Designing a nanobody against a DUF1090 family protein

How does a nanobody grip a mostly helical surface where oily side chains lie among polar and charged ones? That is the problem posed by this site on a DUF1090 family protein from Enterobacteriaceae. Covering its leucine, valine and phenylalanine shields them from water, but any glutamine, aspartate or arginine buried alongside them needs a new hydrogen-bonding partner. Nothing here has been assayed: all structures and effects on binding are a model's predictions.

Target sequence: MKRFLFILSTAFIFNTSFAAAPLPKDVQDFRNLAEECEHFAGEQDSDLDEQRQKELDASLQATCGKAVVQLKTLREKYKNDTALMKVINAYDF

Starting nanobody: QLQLVESGGGLVQAGGSMRLSCAASRNFLLYYVGWHRQAPGKQRELVAKIFLGIPDYADSVKGRFTISRDNTKNTVYLQMNSLKVEDTAVYYCAAYSAVTGELYWGQGTQVTVSS

Backbone model:
């Protein structure tokens, strides 16, 4: 009987951990884009041949260029949501 | 805080070459990064800038100077060829956040082109 009551307290803690809200679609889309941007940025260096540098630059524009626009929009939209702002700002560009 | 450290300046003969470097203290991917210069008695002027692999140059340096970025080293380079006495100036690295609009400056490095 007393052990069952302690299990209910543990289930309450488990339930709160499980109740995490899903990210808004615009924030999730931004995360995907920001991760692609960071991937391509990590491939850039001064030793790439010209063709590979041009291909990488195009990928940077298509991902990072869009990411900067979305980041500015999301920071304004969610400026009063501390949890979402942490997610949005997790990408240190 | 973004910190910028310039290196590579000094004395060079006219017609010579020099490479400037600007190392950032962290990732600056979404920054316009570039070089400005200030000659004695002149206003500071933009020389070159780069954003996401797209460079832009002042007319006075086109074809002679090349700006490039290496994100793996958090560094921007200015390759200066066919140097002229009129290129003599203090060269400043600047980074402008495309996101926040914050502007950061390095301390500057002297470039002196002797005839």
């Amino acid at each position: 009987m007393k052990r069952f009551l302690f299990i209910l307290s543990t289930a309450f803690i488990f339930n709160t951990s499980f109740a995490a809200a899903p990210l808004p679609k615009d924030v999730q889309d931004f995360r995907n884009l920001a991760e692609e941007c960071e991937h391509f940025a990590g491939e850039q260096d001064s030793d790439l041949d010209e063709q590979r540098q041009k291909e990488l630059d195009a990928s940077l524009q298509a991902t990072c260029g869009k990411a900067v626009v979305q980041l500015k929009t999301l920071r304004e939209k969610y400026k009063n949501d501390t949890a979402l702002m942490k997610v949005i700002n997790a990408y240190d560009f | 805080q973004l910190q910028l450290v310039e290196s590579g300046g000094g004395l060079v003969q006219a017609g010579g070459s020099m490479r400037l470097s600007c190392a950032a203290s962290r990732n600056f991917l979404l920054y316009y990064v570039g070089w400005h210069r200030q000659a004695p008695g002149k206003q500071r002027e933009l020389v070159a800038k780069i954003f996401l692999g797209i460079p832009d140059y002042a007319d006075s340096v086109k074809g002679r100077f090349t700006i490039s970025r290496d994100n793996t080293k958090n560094t921007v380079y200015l390759q200066m060829n066919s140097l002229k006495v009129e290129d003599t100036a203090v060269y400043y690295c600047a980074a402008y956040s495309a996101v926040t609009g914050e502007l950061y400056w390095g301390q500057g490095t002297q470039v002196t082109v002797s005839s």

Numbering is sequential along each chain and follows no antibody scheme. At the start, the binder's CDR1 loop lies against target Asp92 and Phe93, CDR2 against target Gln61 and Cys64, and CDR3 against target Leu71 and Lys72. Every edit is made to the binder, on the best design so far, called the parent sequence.

1. What does Asn27Gln/Leu30Trp do in CDR1, where both original residues touch target Phe93 and Leu30 also meets target Val68? The design ranks lower and is set aside. The model cannot place it reliably on the target. Tryptophan may be too bulky here, although its effect cannot be separated from the glutamine's.

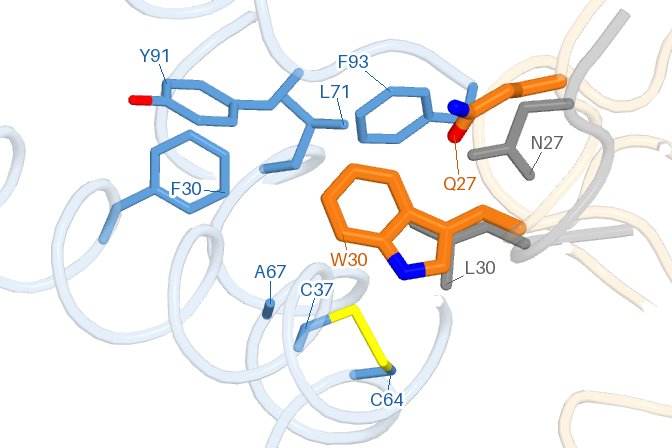
Asn27Gln/Leu30Trp near target Cys37, Cys64, Leu71 and Phe93, with old side chains gray, new ones orange and target residues blue. Only one of the repeated predictions is pictured each time, with dashes for its possible hydrogen bonds; some don't hold up in repeat predictions, and the text doesn't count them.

2. How does Arg26Val/Phe28Val fare, given that Arg26 forms a salt bridge with target Asp92 and Phe28 grazes target Phe93? Predicted binding is stronger, and this becomes the parent sequence. Neither valine holds a steady contact, and binder Leu29 and Leu30 lose their backbone hydrogen bonds to target Phe93. Elsewhere, binder Leu52 and Thr72 gain packing against target Leu60 and Asp45 respectively, and binder Val99 gains a backbone hydrogen bond to target Arg75. The nanobody may be settling differently, with neither edit singled out.

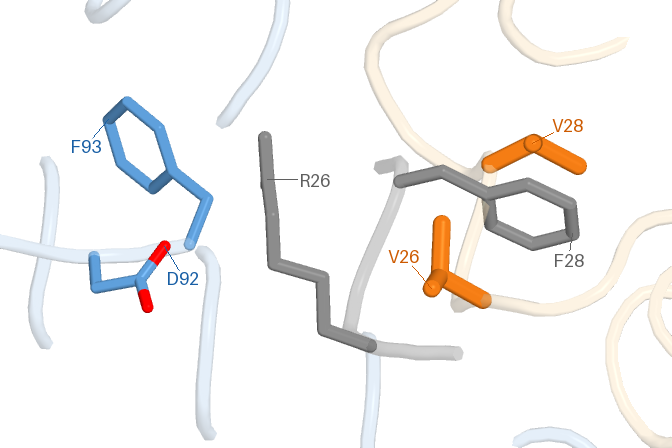
Arg26Val/Phe28Val beside target Asp92 and Phe93.

3. What follows from Leu30Met alone, replacing a leucine that rests on target Val68 and Phe93? The edit is predicted to be harmless, ranking about the same, and is not kept. Methionine retains those partners and also reaches target Cys64; its greater flexibility may offset the added packing.

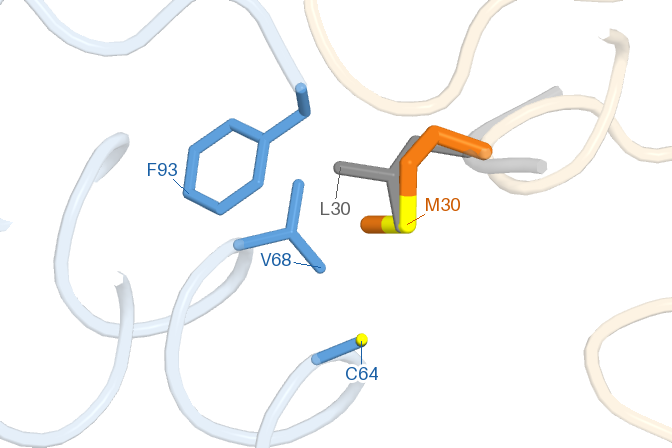
Leu30Met with target Cys64, Val68 and Phe93.

4. What about Ile54Gln/Val99Tyr, where Ile54 leans on target Gln61, and Val99 touches target Phe93 while its backbone bonds to target Arg75? This design is expected to be a much weaker binder, so the parent sequence stands. No dependable complex emerges. The tyrosine could crowd the target, or the glutamine could give up useful nonpolar packing.

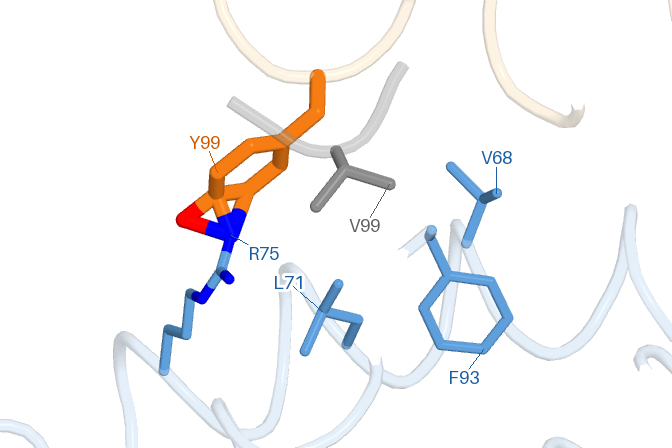
Val99Tyr among target Val68, Leu71, Arg75 and Phe93.

5. What happens with Leu30Met/Tyr96Glu, which changes the leucine on target Val68 and Phe93 along with a CDR3 tyrosine that has no lasting target contact? It ranks higher, and both edits are carried forward. Met30 again reaches target Cys64, Glu96 finds no steady partner, and binder Val99 loses its hydrogen bond to target Arg75. Since Leu30Met alone is neutral, the gain points to Tyr96Glu, at least alongside methionine. The contacts do not explain why.

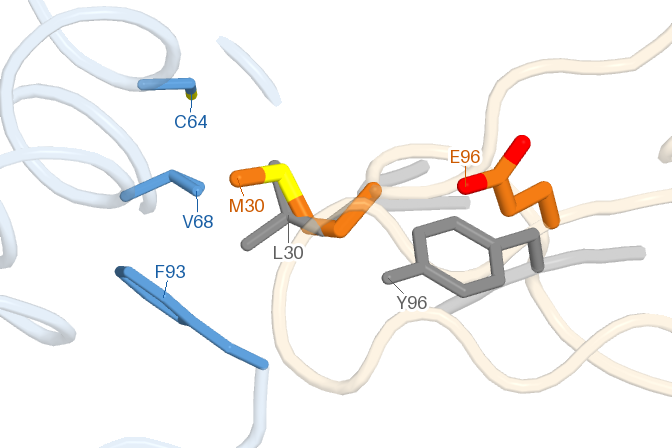
Leu30Met/Tyr96Glu, shown with target Cys64, Val68 and Phe93.

6. How does the site respond to Met30Tyr/Val99Leu, when Met30 covers target Cys64, Val68 and Phe93, and Val99 meets target Val68, Leu71 and Phe93? Predicted binding is far weaker, and the edits are dropped. The binder's position becomes uncertain. Both side chains grow over a shared patch, so crowding by either or both is plausible.

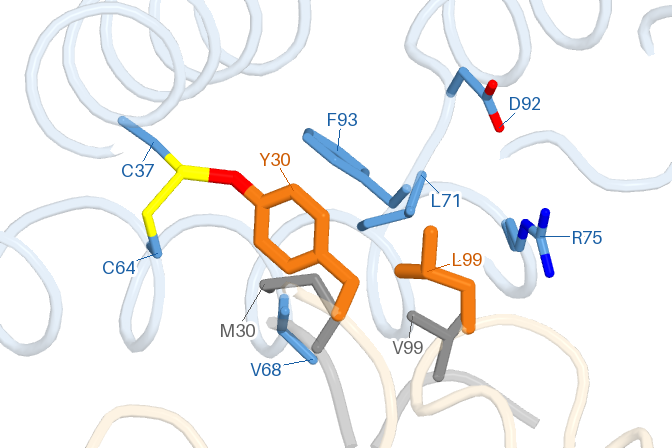
Met30Tyr/Val99Leu around target Cys64, Val68, Leu71 and Phe93.

7. What comes of Met30Val/Gly53Leu, shortening the residue on target Cys64, Val68 and Phe93 while enlarging a CDR2 glycine that skims target Asp57 and Gln61? The pair is predicted to weaken binding and is not adopted. Val30 no longer reaches target Cys64, while Leu53 lies against target Asp57 and Leu60. Binder Leu29 and Asn71 gain contacts, but binder Leu52 loses its packing with target Leu60 and its backbone hydrogen bond to target Gln61. Replacing the flexible glycine may disturb its neighbor's fit.

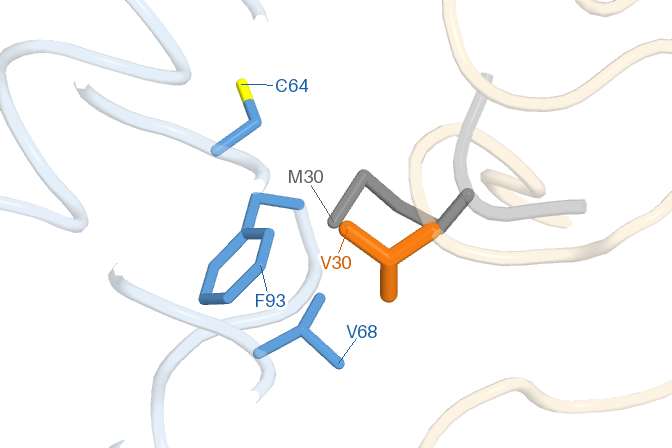
Met30Val beside target Cys64, Val68 and Phe93.

8. Where does Leu29Phe/Ile54Val rank, given that Leu29 only brushes target Ala41, Gln44 and Cys64, and Ile54 rests on target Gln61? It ranks lower, leaving the parent sequence unchanged. Phe29 presses against the residues leucine brushes, plus target Leu60, and Val54 keeps its partner. Binder Val99 regains the bond to target Arg75 but leaves target Leu71. Closer packing at one spot may come at a cost elsewhere, though the contacts give no clear cause.

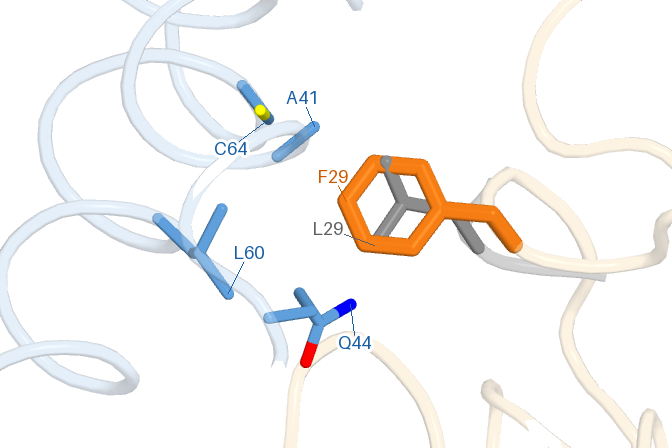
Leu29Phe with target Ala41, Gln44, Leu60 and Cys64.

9. What is the effect of Ile54Tyr/Val99Met, replacing the isoleucine on target Gln61 and the valine on target Val68, Leu71 and Phe93? The combination is predicted to be very harmful and is discarded. It yields no trustworthy binding geometry. Either position may prefer a compact, branched side chain to a longer one.

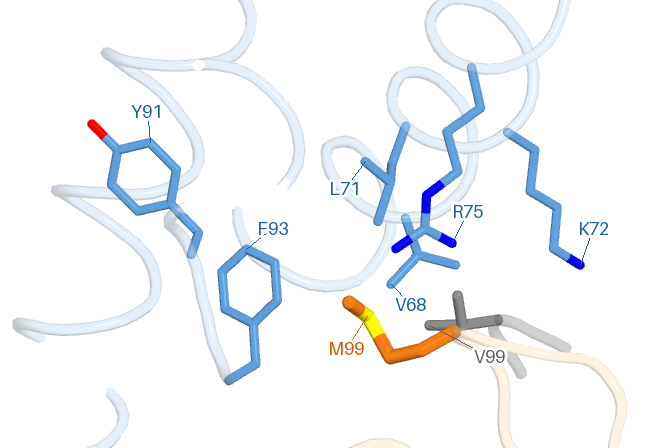
Val99Met near target Val68, Leu71, Arg75 and Phe93.

10. How does Met30Tyr/Leu52His turn out, with Met30 on target Cys64, Val68 and Phe93, and Leu52 on target Leu60, Gln61 and Cys64? It ranks far lower, and neither edit survives. The model settles on no convincing arrangement. Polar rings may be awkward to bury where nonpolar chains fit, but either edit could be responsible.

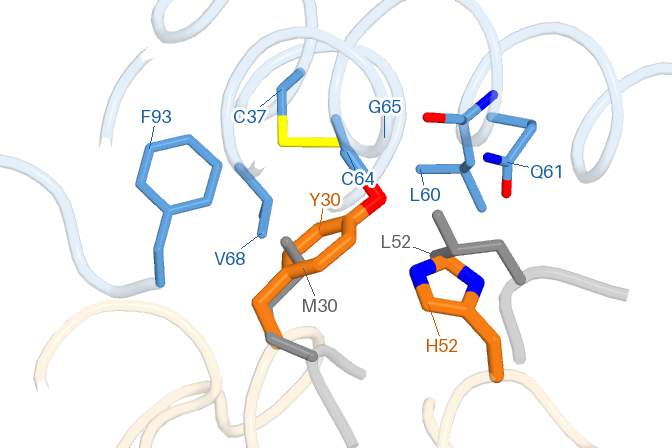
Met30Tyr/Leu52His among target Leu60, Gln61, Cys64, Val68 and Phe93.

11. And Met30Phe/Leu52Ile, changing those same residues, which share target Cys64? Predicted binding is weaker, so the parent sequence stays. Binder Phe30 touches target Cys37, Cys64 and Phe93 but loses target Val68. Ile52 still meets target Leu60 and Gln61, but lacks the backbone hydrogen bond and the contact with target Cys64. Both replacements are nonpolar, which suggests that shape matters too.

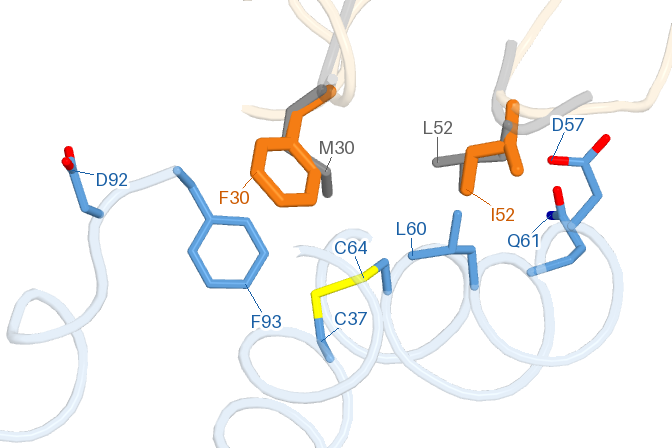
Met30Phe/Leu52Ile with target Cys37, Leu60, Gln61, Cys64 and Phe93.

12. What does Val26Arg do, returning the starting residue in place of a valine with no steady target partner? It is predicted to strengthen binding and joins the parent sequence. The salt bridge to target Asp92 returns and is the likely reason. In hindsight, the gain in design 2 probably owes more to Phe28Val than to the loss of arginine.

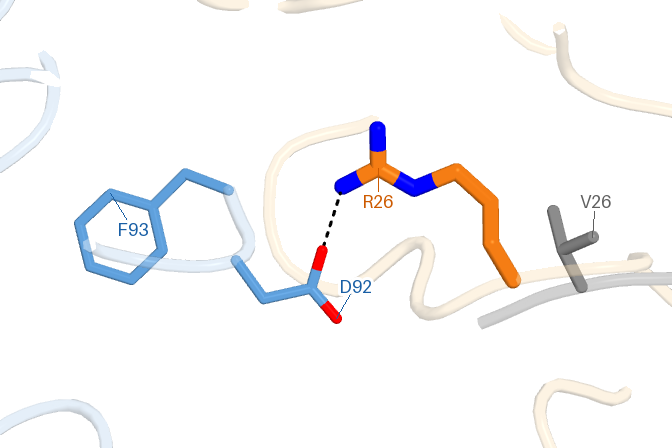
Val26Arg beside target Asp92 and Phe93.

13. What results from Asn27Arg/Leu52Ser, where Asn27 lightly touches target Asp92 and Leu52 lies on target Gln61 and Cys64, its backbone bonded to that glutamine? The design is expected to be a far weaker binder and is rejected. Its placement is too doubtful to assign contacts. Serine probably cannot replace leucine's nonpolar surface, though the arginine may contribute to the loss.

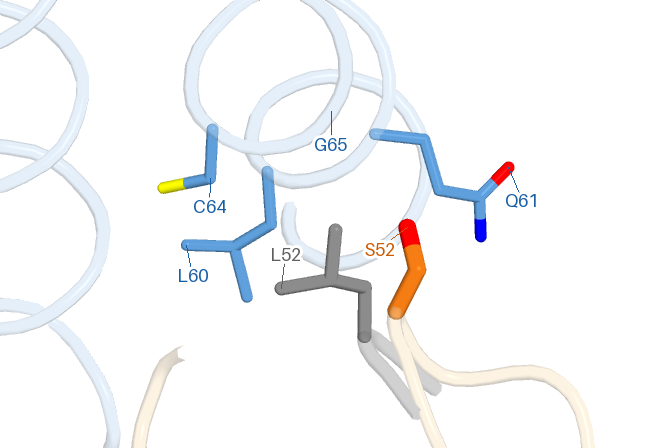
Leu52Ser laid onto the earlier design's pose, with target Leu60, Gln61, Cys64 and Gly65.

14. How does Met30Thr/Tyr31Phe compare, given that Met30 contacts target Cys64, Val68 and Phe93 while Tyr31 just grazes the last of these? It ranks higher and becomes the parent sequence. Thr30 keeps target Val68 and Phe93, Phe31 still makes only glancing contact, and binder Val99 picks up packing against target Val68 and Phe93. A shorter residue at 30 may leave room for CDR3, or the ring at 31 may sit better without its hydroxyl; the two effects are not separated.

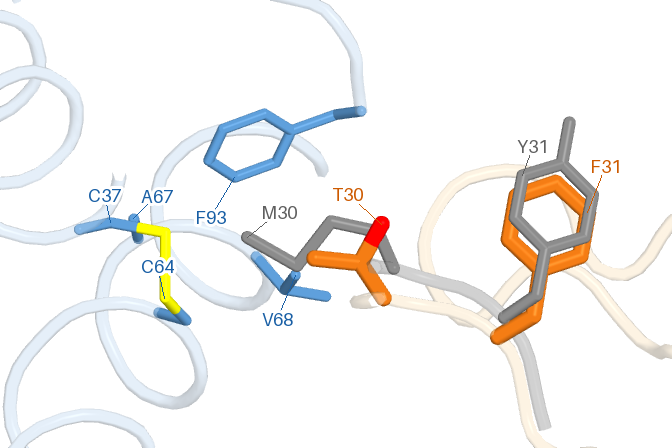
Met30Thr/Tyr31Phe near target Cys37, Cys64, Val68 and Phe93.

15. What about Phe31Ser alone, at a residue that only brushes target Phe93? Predicted binding is much weaker, and phenylalanine is retained. Ser31 has no persistent target contact, while binder Leu29 gains one with target Ala41. These small changes do not explain so large a loss; the ring may instead support the binder's own loops.

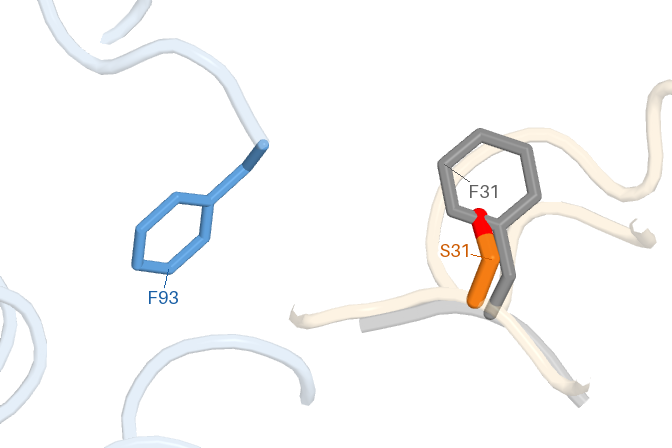
Phe31Ser beside target Phe93.

16. What happens with Arg26Ala/Thr30Asn, replacing the arginine paired with target Asp92 and the threonine on target Val68 and Phe93? It ranks far lower and is not kept. No reliable bound structure is found. Alanine cannot form the salt bridge, and asparagine may be too polar for the patch, so both could contribute.

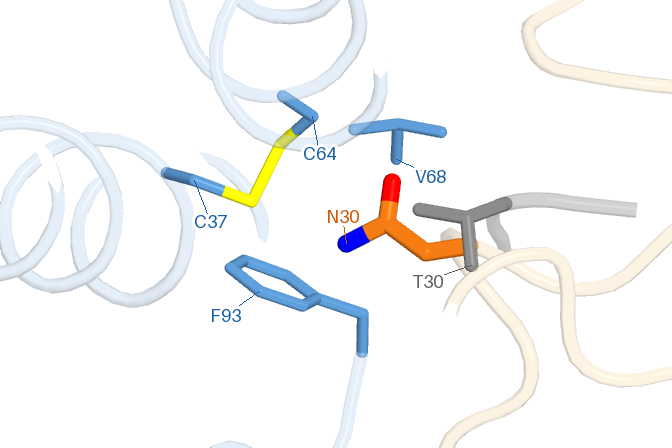
Thr30Asn with target Cys37, Cys64, Val68 and Phe93.

The best overall is design 14, which differs from the start by Phe28Val/Leu30Thr/Tyr31Phe/Tyr96Glu. It ranks far higher than the starting nanobody, and its interface is predicted with confidence.

Final sequence: QLQLVESGGGLVQAGGSMRLSCAASRNVLTFYVGWHRQAPGKQRELVAKIFLGIPDYADSVKGRFTISRDNTKNTVYLQMNSLKVEDTAVYYCAAESAVTGELYWGQGTQVTVSS

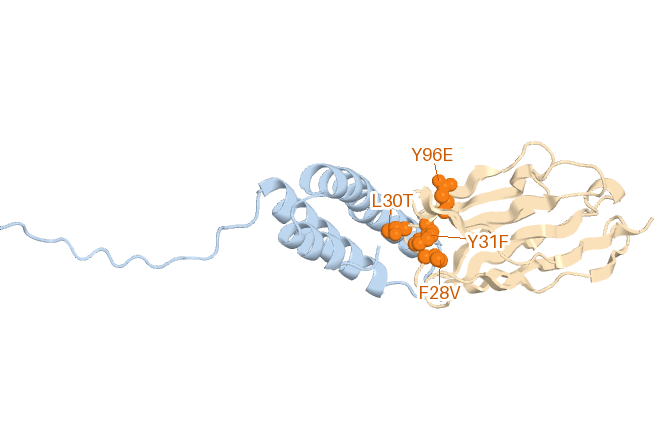
The whole final complex, with the target pale blue, the binder pale orange and side chains that differ from the start as orange spheres.

The predictions favor modest, at least partly nonpolar side chains on the target's Val68, Leu71 and Phe93 patch: valine at binder position 99 and threonine at 30, where leucine and methionine also fit. In CDR2 they favor Leu52 against target Leu60, Gln61 and Cys64, with its backbone hydrogen bond intact and binder Gly53 and Ile54 beside it. Binder Arg26 supplies a positive charge for target Asp92, while the binder's framework residues Asn71 and Thr72 rest on target Gln44. An aromatic ring at binder position 31, Glu96 and probably Val28 are favored despite little direct contact.

The clearest edit to avoid is serine at 31. The predictions also disfavor aromatic residues or asparagine at 30, larger residues at 99 and the tested replacements for Leu52, although each of these appears only alongside another edit.